An arginine in a loop at the very start of the target chain marks this binding site, with several lysines adding positive charge across the surrounding surface. The target is an mRNA interferase from Bacillota, and the binder is an antibody Fv.

Target sequence: MRRGDIYYADLSPAVGSEQGGTRPVLVVQNNVGNKHSLTVIITAITSVIDKAKLPTHVEVNALEYGLTKDSVILLEQVRTLDKKRLKEKIGHIDGETMLKVNEALSISLGLGERV

Starting design: VH: QVQLVQSGAEVKKPGASVKVSCKGSGYTFTWGDIEWVRQAPGQRLEWIGEIDTELGIAYYNQKFKGRVTLTVDISASTAYMELSSLRSEDTAVYYCARLPKPDMPFDTEVVWGQGTLVTVSS VL: DVVMTQSPLSLPVTPGEPASISCRSSQSVPEEQGNTGLNWYLQKPGQSPQLLIYGASNRFSGVPDRFSGSGSGTDFTLKISRVEAEDVGVYYCMQDNYGTKTFGQGTKVEIK

In silico complex, binder last:
């Protein structure tokens, strides 16, 4: 399991506006943590694309990276999960899309800028 | 010394199944994937799939999905590849391997098993 | 699916002469942290494959200086500056797009 991998994961139970259910998630934890920790840091992926666009959203087209529908990576829906919640591996994000993920994640976490 | 040691050669009839074992030693077995690759006589190497040895989660080449099952026994430091509904075209040498990942090329010692010949004949 | 195409498929060489093997990918090969997911393997007769080059251009530990790799995107090259008798075998490029791994057809290097 590596940073950039996409897995199905069970996010249940979820409270309020948290993304729940079994859905695709993107692994955003560094690979030292992925190797040594019992937990993983992920962000939710949704096929609901009619939401208001945020700077923390990264769009992904259908048939990319193992996804079957046009999807949005929600870098504001960051969670820590036990690794046992991971299910089937779907694919892996790389290249320009992963650069967009890194930027959106930095925005979400308030990193890299004192502003 | 990092090693992958595979089970011995097998002769099978069409329609049968085969299970090849791959025992790892000299490293922490749950650190890194086990890759499975085959080579039919005179043919190129062909990737079958990989298994995350910690999670027990496999990822398959779509060509083999539905006929191949990758599993691990962590307590035995052993990975398994089972191929069902064998045909004569499945006659090949089957390898397990630890291969470098592009994002972490230094985290995995590269090693190949010795190969397991599976012969499918009537 | 990614298709890897090697050229030539057969390469007879005289010992001491240079050799060059081309590998072309049907899709751009991903790069992460300066490492391109393109490896070169040598399979000597009767042996398991062995890694020569990883990340398109990095020699694996113990691989002689006469081997070098280059390229990016879709076009990659393996060079042997002076072929030795022990270099005979089949050379494979392999791409890793983190979803699947795909090998080229192989280039058989043999002594003339």
């Amino acid at each position: 399991m590596r940073r950039g991998d996409i897995y199905y994961a069970d996010l249940s139970p979820a409270v309020g506006s948290e993304q729940g259910g079994t859905r695709p998630v993107l692994v955003v934890q560094n690979n030292v943590g992925n190797k040594h920790s019992l937990t993983v840091i992920i962000t939710a992926i949704t096929s609901v694309i009619d939401k208001a666009k945020l700077p923390t959203h990264v769009e992904v087209n259908a048939l990319e990276y193992g996804l079957t529908k046009d999807s949005v990576i929600l870098l504001e829906q960051v969670r820590t999960l036990d690794k046992k919640r991971l299910k089937e591996k779907i694919g892996h994000i790389d290249g320009e899309t992963m650069l967009k993920v890194n930027e959106a994640l930095s925005i979400s976490l308030g990193l890299g800028e004192r502003v | 010394q990092v090693q992958l040691v595979q089970s011995g050669a097998e002769v099978k009839k069409p329609g049968a199944s085969v299970k090849v074992s791959c025992k790892g030693s000299g490293y922490t077995f749950t650190w890194g994937d086990i890759e499975w690759v085959r080579q039919a006589p005179g043919q190129r190497l062909e990737w079958i799939g990989e298994i995350d040895t910690e999670l027990g989660i496999a990822y398959y080449n779509q060509k083999f999905k539905g006929r191949v099952t990758l599993t691990v026994d962590i307590s035995a430091s052993t990975a398994y590849m089972e191929l069902s509904s064998l045909r004569s075209e499945d006659t090949a040498v089957y390898y397990c391997a630890r291969l470098p990942k592009p994002d972490m090329p230094f985290d995995t010692e590269v090693v190949w098993g010795q190969g397991t010949l599976v012969t499918v004949s009537s | 699916d990614v298709v890897m195409t090697q050229s030539p498929l057969s390469l007879p060489v005289t010992p001491g002469e240079p050799a060059s093997i081309s590998c072309r990918s049907s899709q751009s090969v991903p790069e992460e942290q300066g490492n391109t997911g393109l490896n070169w393997y040598l399979q000597k007769p009767g042996q398991s494959p062995q890694l020569l080059i990883y990340g398109a251009s990095n020699r694996f530990s113990g691989v002689p200086d006469r081997f070098s790799g280059s390229g990016s995107g879709t076009d990659f090259t393996l060079k042997i500056s002076r072929v030795e008798a022990e270099d005979v075998g089949v050379y494979y490029c392999m791409q890793d797009n983190y979803g699947t791994k795909t090998f080229g057809q192989g280039t058989k290097v043999e002594i003339k």

Binder residues are marked VH or VL and numbered sequentially along each chain. All structures and outcomes here come from computation, and none is measured in an experiment.

At the start, that arginine, target Arg2, forms a salt bridge with VH Asp103, while VH Glu50 and Glu54 pair with target Lys89 and Lys83. Each trial is compared with the baseline, the best design so far.

What happens on changing VH leucine 55 to phenylalanine?

Result: The variant ranks far worse, and leucine stays. Leucine rests against target Met1, Tyr7 and Lys83, whereas the phenylalanine variant cannot be placed reliably on the target. A rigid ring may fit this space poorly, even though both side chains are hydrophobic.

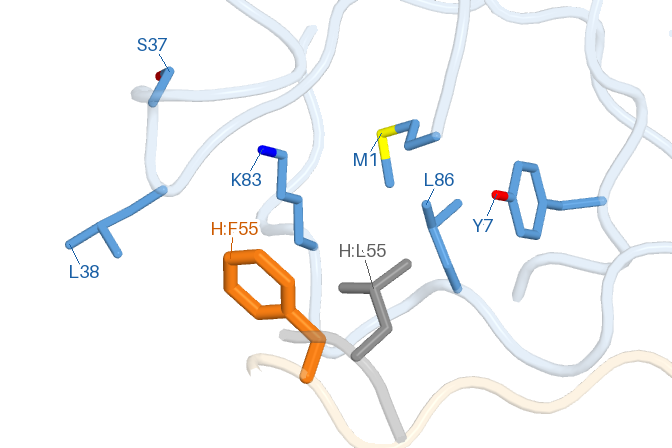
VH leucine 55 to phenylalanine, with the old side chain gray, the new one orange, and target residues including Met1, Tyr7 and Lys83 blue. Here and below, any dashes link polar atoms that lie close in one sampled model; the text counts only contacts that most of the models share.

How does the design respond to changing VH aspartate 103 to glycine?

Result: Predicted binding is greatly reduced, so the baseline stands. Aspartate makes a salt bridge with target Arg2 and a hydrogen bond to target Asn31. Glycine has no side chain for either and may also loosen the loop, which could explain why no dependable complex emerges.

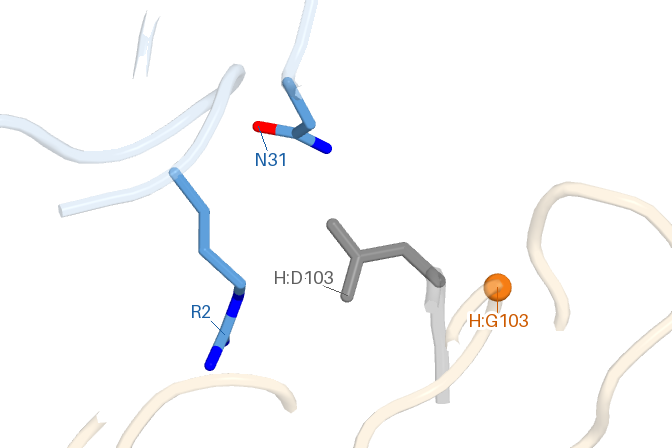
VH aspartate 103 to glycine, overlaid on the earlier pose beside target Arg2 and Asn31.

What follows from changing VH glutamate 54 to glutamine?

Result: The design is predicted to bind better and becomes the baseline. The salt bridge with target Lys83 gives way to hydrogen bonds with Lys83 and the backbone of target Lys35. Elsewhere, VL Glu32 gains a hydrogen bond to target His92. An amide can both donate and accept hydrogen bonds, which may suit this particular pose.

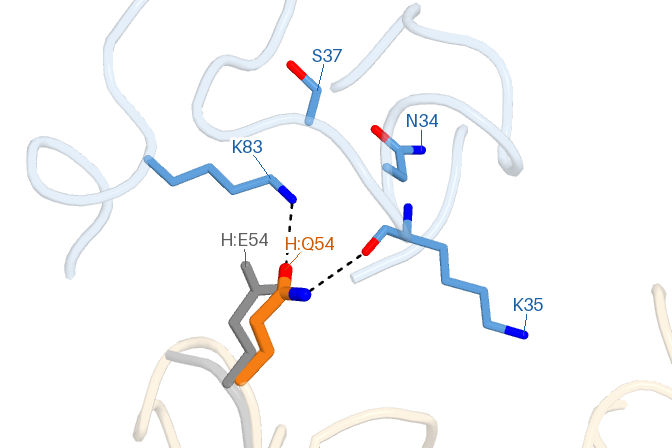
VH glutamate 54 to glutamine, with target Asn34, Lys35, Ser37 and Lys83.

What does changing VL glutamate 31 to serine do?

Result: Predicted binding is improved, and serine is carried forward. Glutamate only grazes target Gly95 and serine has no lasting contact, so the effect is probably indirect. VH Asp33 gains a hydrogen bond to the backbone of target Met1, and VL Asp96 takes over from VH Asp103 in pairing with target Arg2. Meanwhile, VH Gln54 loses its bond to target Lys35, and VH Leu55 its contact with target Tyr7.

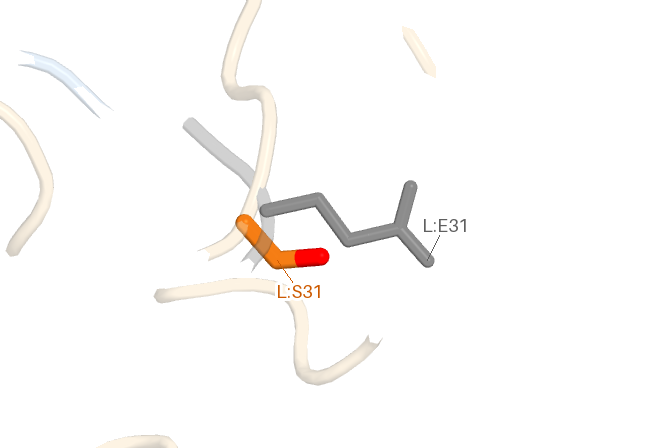
VL glutamate 31 to serine, with the old binder laid onto the new pose and no target residue near enough to draw.

On this baseline, what comes of returning VH glutamine 54 to glutamate?

Result: The variant ranks far worse, and glutamine is retained. Glutamine hydrogen-bonds to target Lys83, while the glutamate variant has no trustworthy pose. The contacts do not explain this, since glutamate pairs with that same lysine in the starting design.

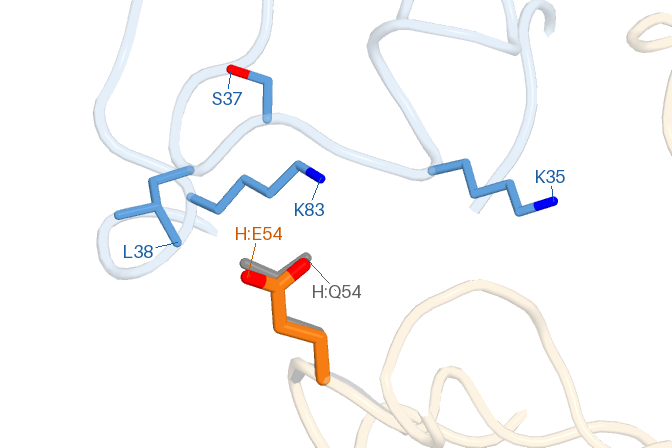
VH glutamine 54 to glutamate, overlaid on the earlier pose with target Lys35, Ser37, Leu38 and Lys83.

What is the effect of changing VH aspartate 52 to glutamate?

Result: The design is much less likely to bind, by the model, and aspartate stays. Its hydrogen bond to the backbone of target Met1 is replaced by a glancing contact with that residue. The charge is the same, so the extra methylene probably carries the carboxylate out of bonding position.

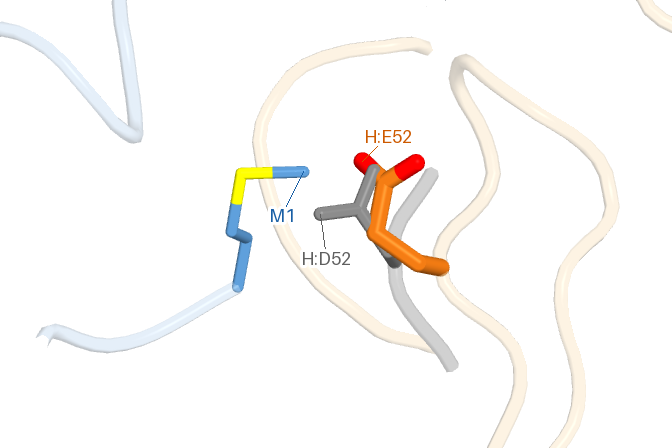
VH aspartate 52 to glutamate, beside target Met1.

How does changing VL tyrosine 98 to arginine turn out?

Result: It is predicted to be very harmful and is dropped. In the baseline, tyrosine lies against target Asp94. Arginine might seem a natural partner for that acid, yet the model finds no convincing arrangement. Losing the ring, or bringing positive charge near target Arg2, may be responsible.

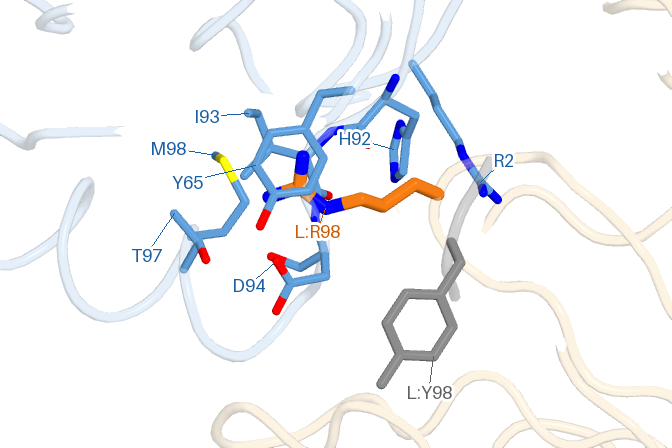
VL tyrosine 98 to arginine, overlaid on the earlier pose with target residues including Arg2, His92 and Asp94.

What about changing VH leucine 55 to arginine?

Result: The variant is predicted to bind far worse, so leucine remains. Leucine here leans on target Lys83, and with arginine the binder's placement becomes uncertain. Charge repulsion may contribute, but neutral phenylalanine also fares badly, which suggests that leucine's size and shape matter.

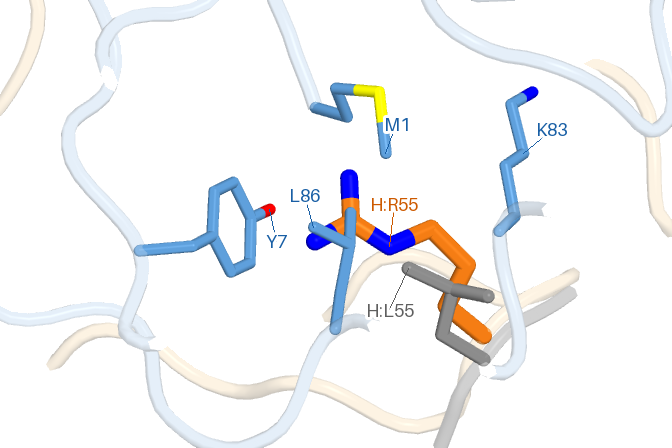
VH leucine 55 to arginine, overlaid on the earlier pose with target Met1, Tyr7, Lys83 and Leu86.

Where does changing VL proline 30 to lysine leave the design?

Result: It ranks far worse, and proline is kept. Proline sits against target Gly95 and Glu96 at the start of a helix. Lysine could in principle pair with that glutamate, but no reliable complex is predicted. Proline's compact ring may supply both a close fit and a steadier loop.

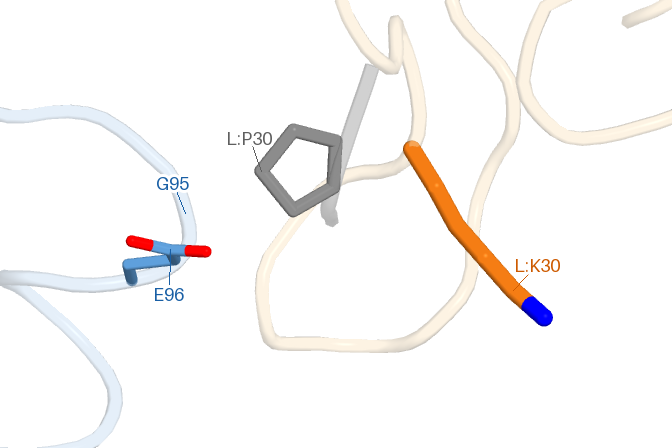
VL proline 30 to lysine, with target Gly95 and Glu96.

What if one trial combines VH leucine 55 to glutamine, VH tyrosine 59 to glutamate and VH proline 102 to glutamine?

Result: Predicted binding is sharply reduced, and none is adopted. In the baseline, the leucine meets target Lys83, the tyrosine covers target Lys89, Ile90 and Gly91, and the proline brushes target Arg2. The variant has no well-defined pose. Trading packing surfaces for flexible polar groups is a plausible cause, though no single substitution can be blamed.

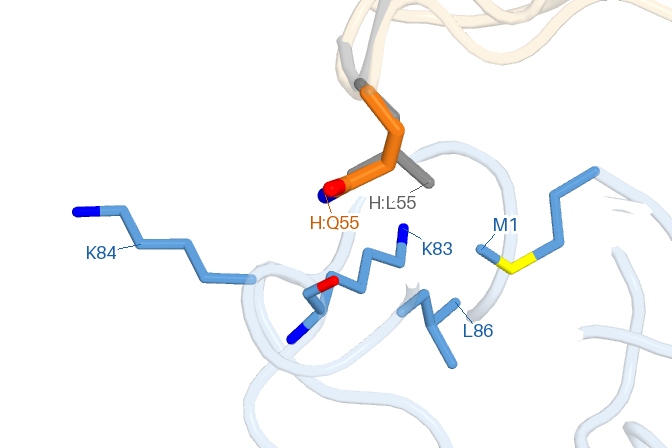
VH leucine 55 to glutamine, overlaid on the earlier pose with target Met1, Lys83, Lys84 and Leu86.

How do VH glutamine 54 to leucine, VH tyrosine 59 to histidine and VL glutamine 33 to methionine fare together?

Result: The combination is predicted to bind much worse, and the baseline holds. Leucine cannot keep the hydrogen bond to target Lys83, and histidine offers a smaller ring to the target strand from Lys89 to Gly91. VL Gln33 has no stable contact to lose. The variant cannot be positioned with confidence, and the three effects cannot be separated.

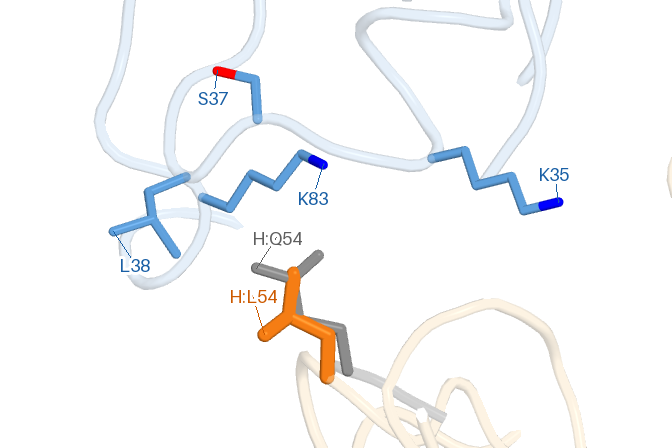
VH glutamine 54 to leucine, with target Lys35, Ser37, Leu38 and Lys83.

What is the joint effect of VH tryptophan 31 to asparagine, VH isoleucine 57 to tyrosine and VH arginine 98 to aspartate?

Result: The set ranks far worse and is discarded. Tryptophan lies on target Lys35 and His36, and isoleucine nestles among target Tyr7, Leu86, Lys87 and Glu88. The arginine sits near the like charge of target Lys35, so an acid there looks reasonable, yet the variant yields no credible pose. Disturbed packing may outweigh any electrostatic relief, but the aspartate is not tested alone.

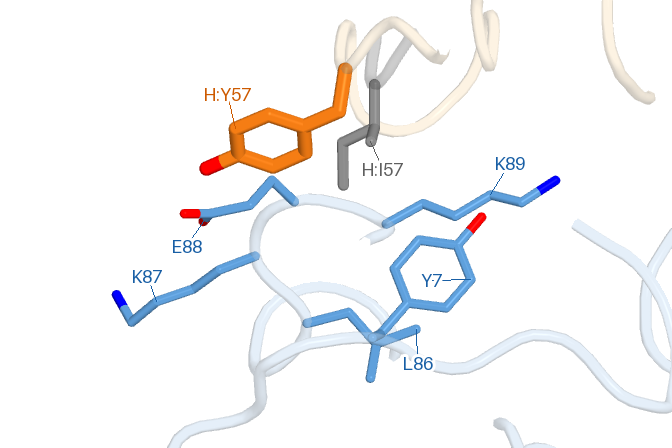
VH isoleucine 57 to tyrosine, with target Tyr7, Leu86, Lys87, Glu88 and Lys89.

What happens with VH glutamine 54 to glutamate, VH lysine 101 to threonine and VL lysine 101 to tyrosine?

Result: The design is more likely to bind, by the model, and all three enter the baseline. VH Glu54 forms a salt bridge with target Lys83 in place of a hydrogen bond. VH Thr101 rests on target Asn31, whereas the lysine only skims target Arg2. VL Tyr101 replaces a lysine with no persistent contact, and it both lies against Arg2 and hydrogen-bonds to it. One possible cost is that VH Glu50 now sits near the like charge of target Asp5.

The same glutamate substitution alone ranks far worse, so the gain appears to depend on one or both lysine replacements. Less positive charge around target Arg2 and the new tyrosine contact are both plausible reasons.

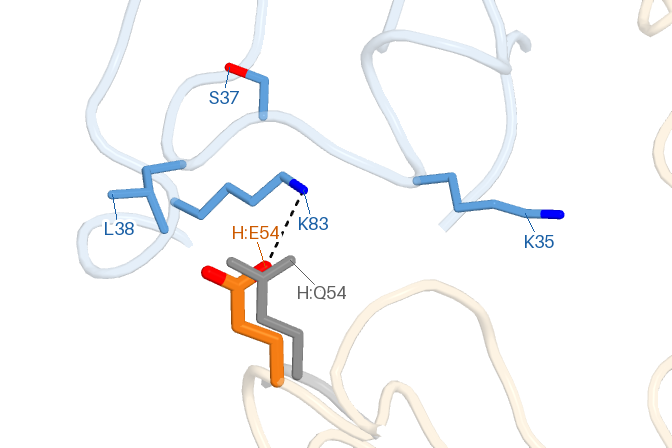
VH glutamine 54 to glutamate, with target Lys35, Ser37, Leu38 and Lys83.

What comes of changing VL serine 28 to asparagine?

Result: Predicted binding is essentially unchanged, and serine stays. Asparagine turns a faint contact with target Glu96 into a hydrogen bond. Such a bond may do little more than replace those both groups would make with water.

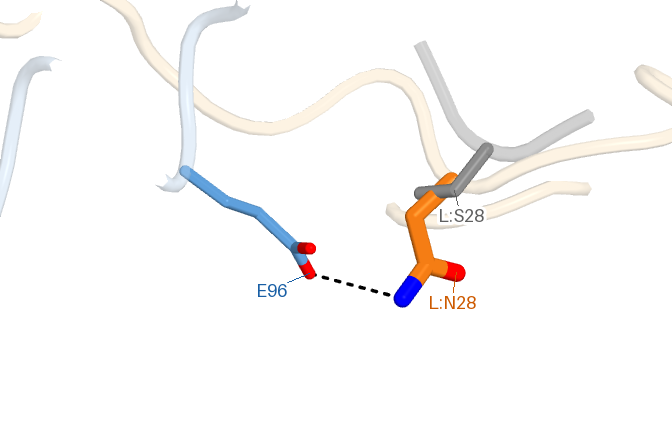
VL serine 28 to asparagine, beside target Glu96.

What follows from changing VH aspartate 33 to threonine?

Result: The variant is predicted to bind far worse, and aspartate remains. Aspartate hydrogen-bonds to the backbone of target Met1, while the threonine variant settles into no reliable position. Threonine is shorter and uncharged, so it probably cannot hold the start of the target chain in the same way.

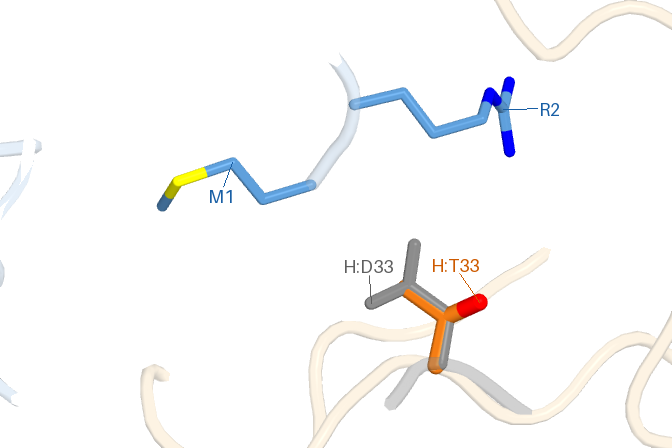
VH aspartate 33 to threonine, overlaid on the earlier pose beside target Met1 and Arg2.

How does the design take changing VH threonine 53 to proline?

Result: It ranks about the same, and threonine is retained. Neither residue holds a contact with the target, and the loop appears to tolerate proline's restricted backbone.

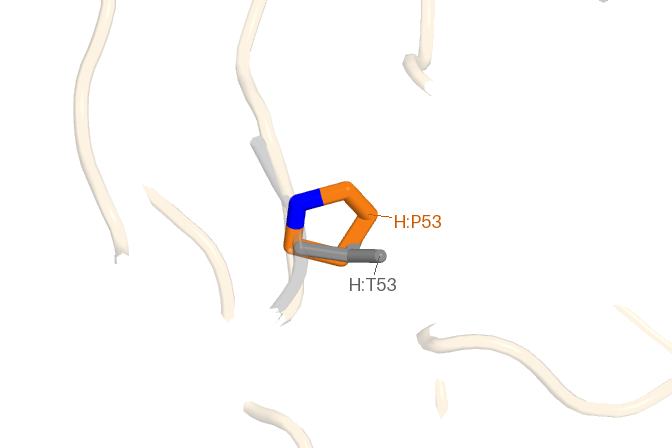
VH threonine 53 to proline, with no target residue near enough to draw.

The best design overall differs from the start by VL glutamate 31 to serine, VH lysine 101 to threonine and VL lysine 101 to tyrosine. It ranks far better than the start, and its interface is predicted with moderate confidence.

Final design: VH: QVQLVQSGAEVKKPGASVKVSCKGSGYTFTWGDIEWVRQAPGQRLEWIGEIDTELGIAYYNQKFKGRVTLTVDISASTAYMELSSLRSEDTAVYYCARLPTPDMPFDTEVVWGQGTLVTVSS VL: DVVMTQSPLSLPVTPGEPASISCRSSQSVPSEQGNTGLNWYLQKPGQSPQLLIYGASNRFSGVPDRFSGSGSGTDFTLKISRVEAEDVGVYYCMQDNYGTYTFGQGTKVEIK

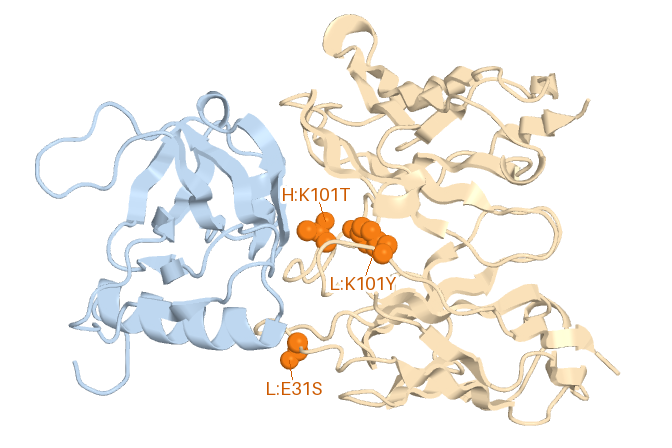
The whole final complex, with the target pale blue, the binder pale orange, and the side chains that differ from the start as orange spheres.

What, then, does this target want from a binder? The predictions favor well-placed acids facing its positive charges: VH Glu35 and Glu50 at target Arg2, VH Glu50 also at target Lys89, and VH Asp107 and Glu109 at target Lys35. VH position 54 favors a polar partner for target Lys83, glutamate or glutamine depending on the rest of the design. Aspartate is preferred at VH 33 and, on earlier baselines, at VH 52 and 103, all near the start of the target chain.

They also favor close packing, from aliphatic VH Leu55 and Ile57, aromatic VH Trp31, VH Tyr59 and VL Tyr98, and compact VL Pro30, though VH 31, 57 and 59 are varied only in combinations. Near target Arg2 and Asn31, neutral VL Tyr101 and VH Thr101 are jointly preferred to lysines, and serine is preferred to glutamate at VL 31. The predictions argue against added positive charge at packing positions, larger side chains at VH 55, and lengthening or removing the aspartates that reach target Met1 and Arg2.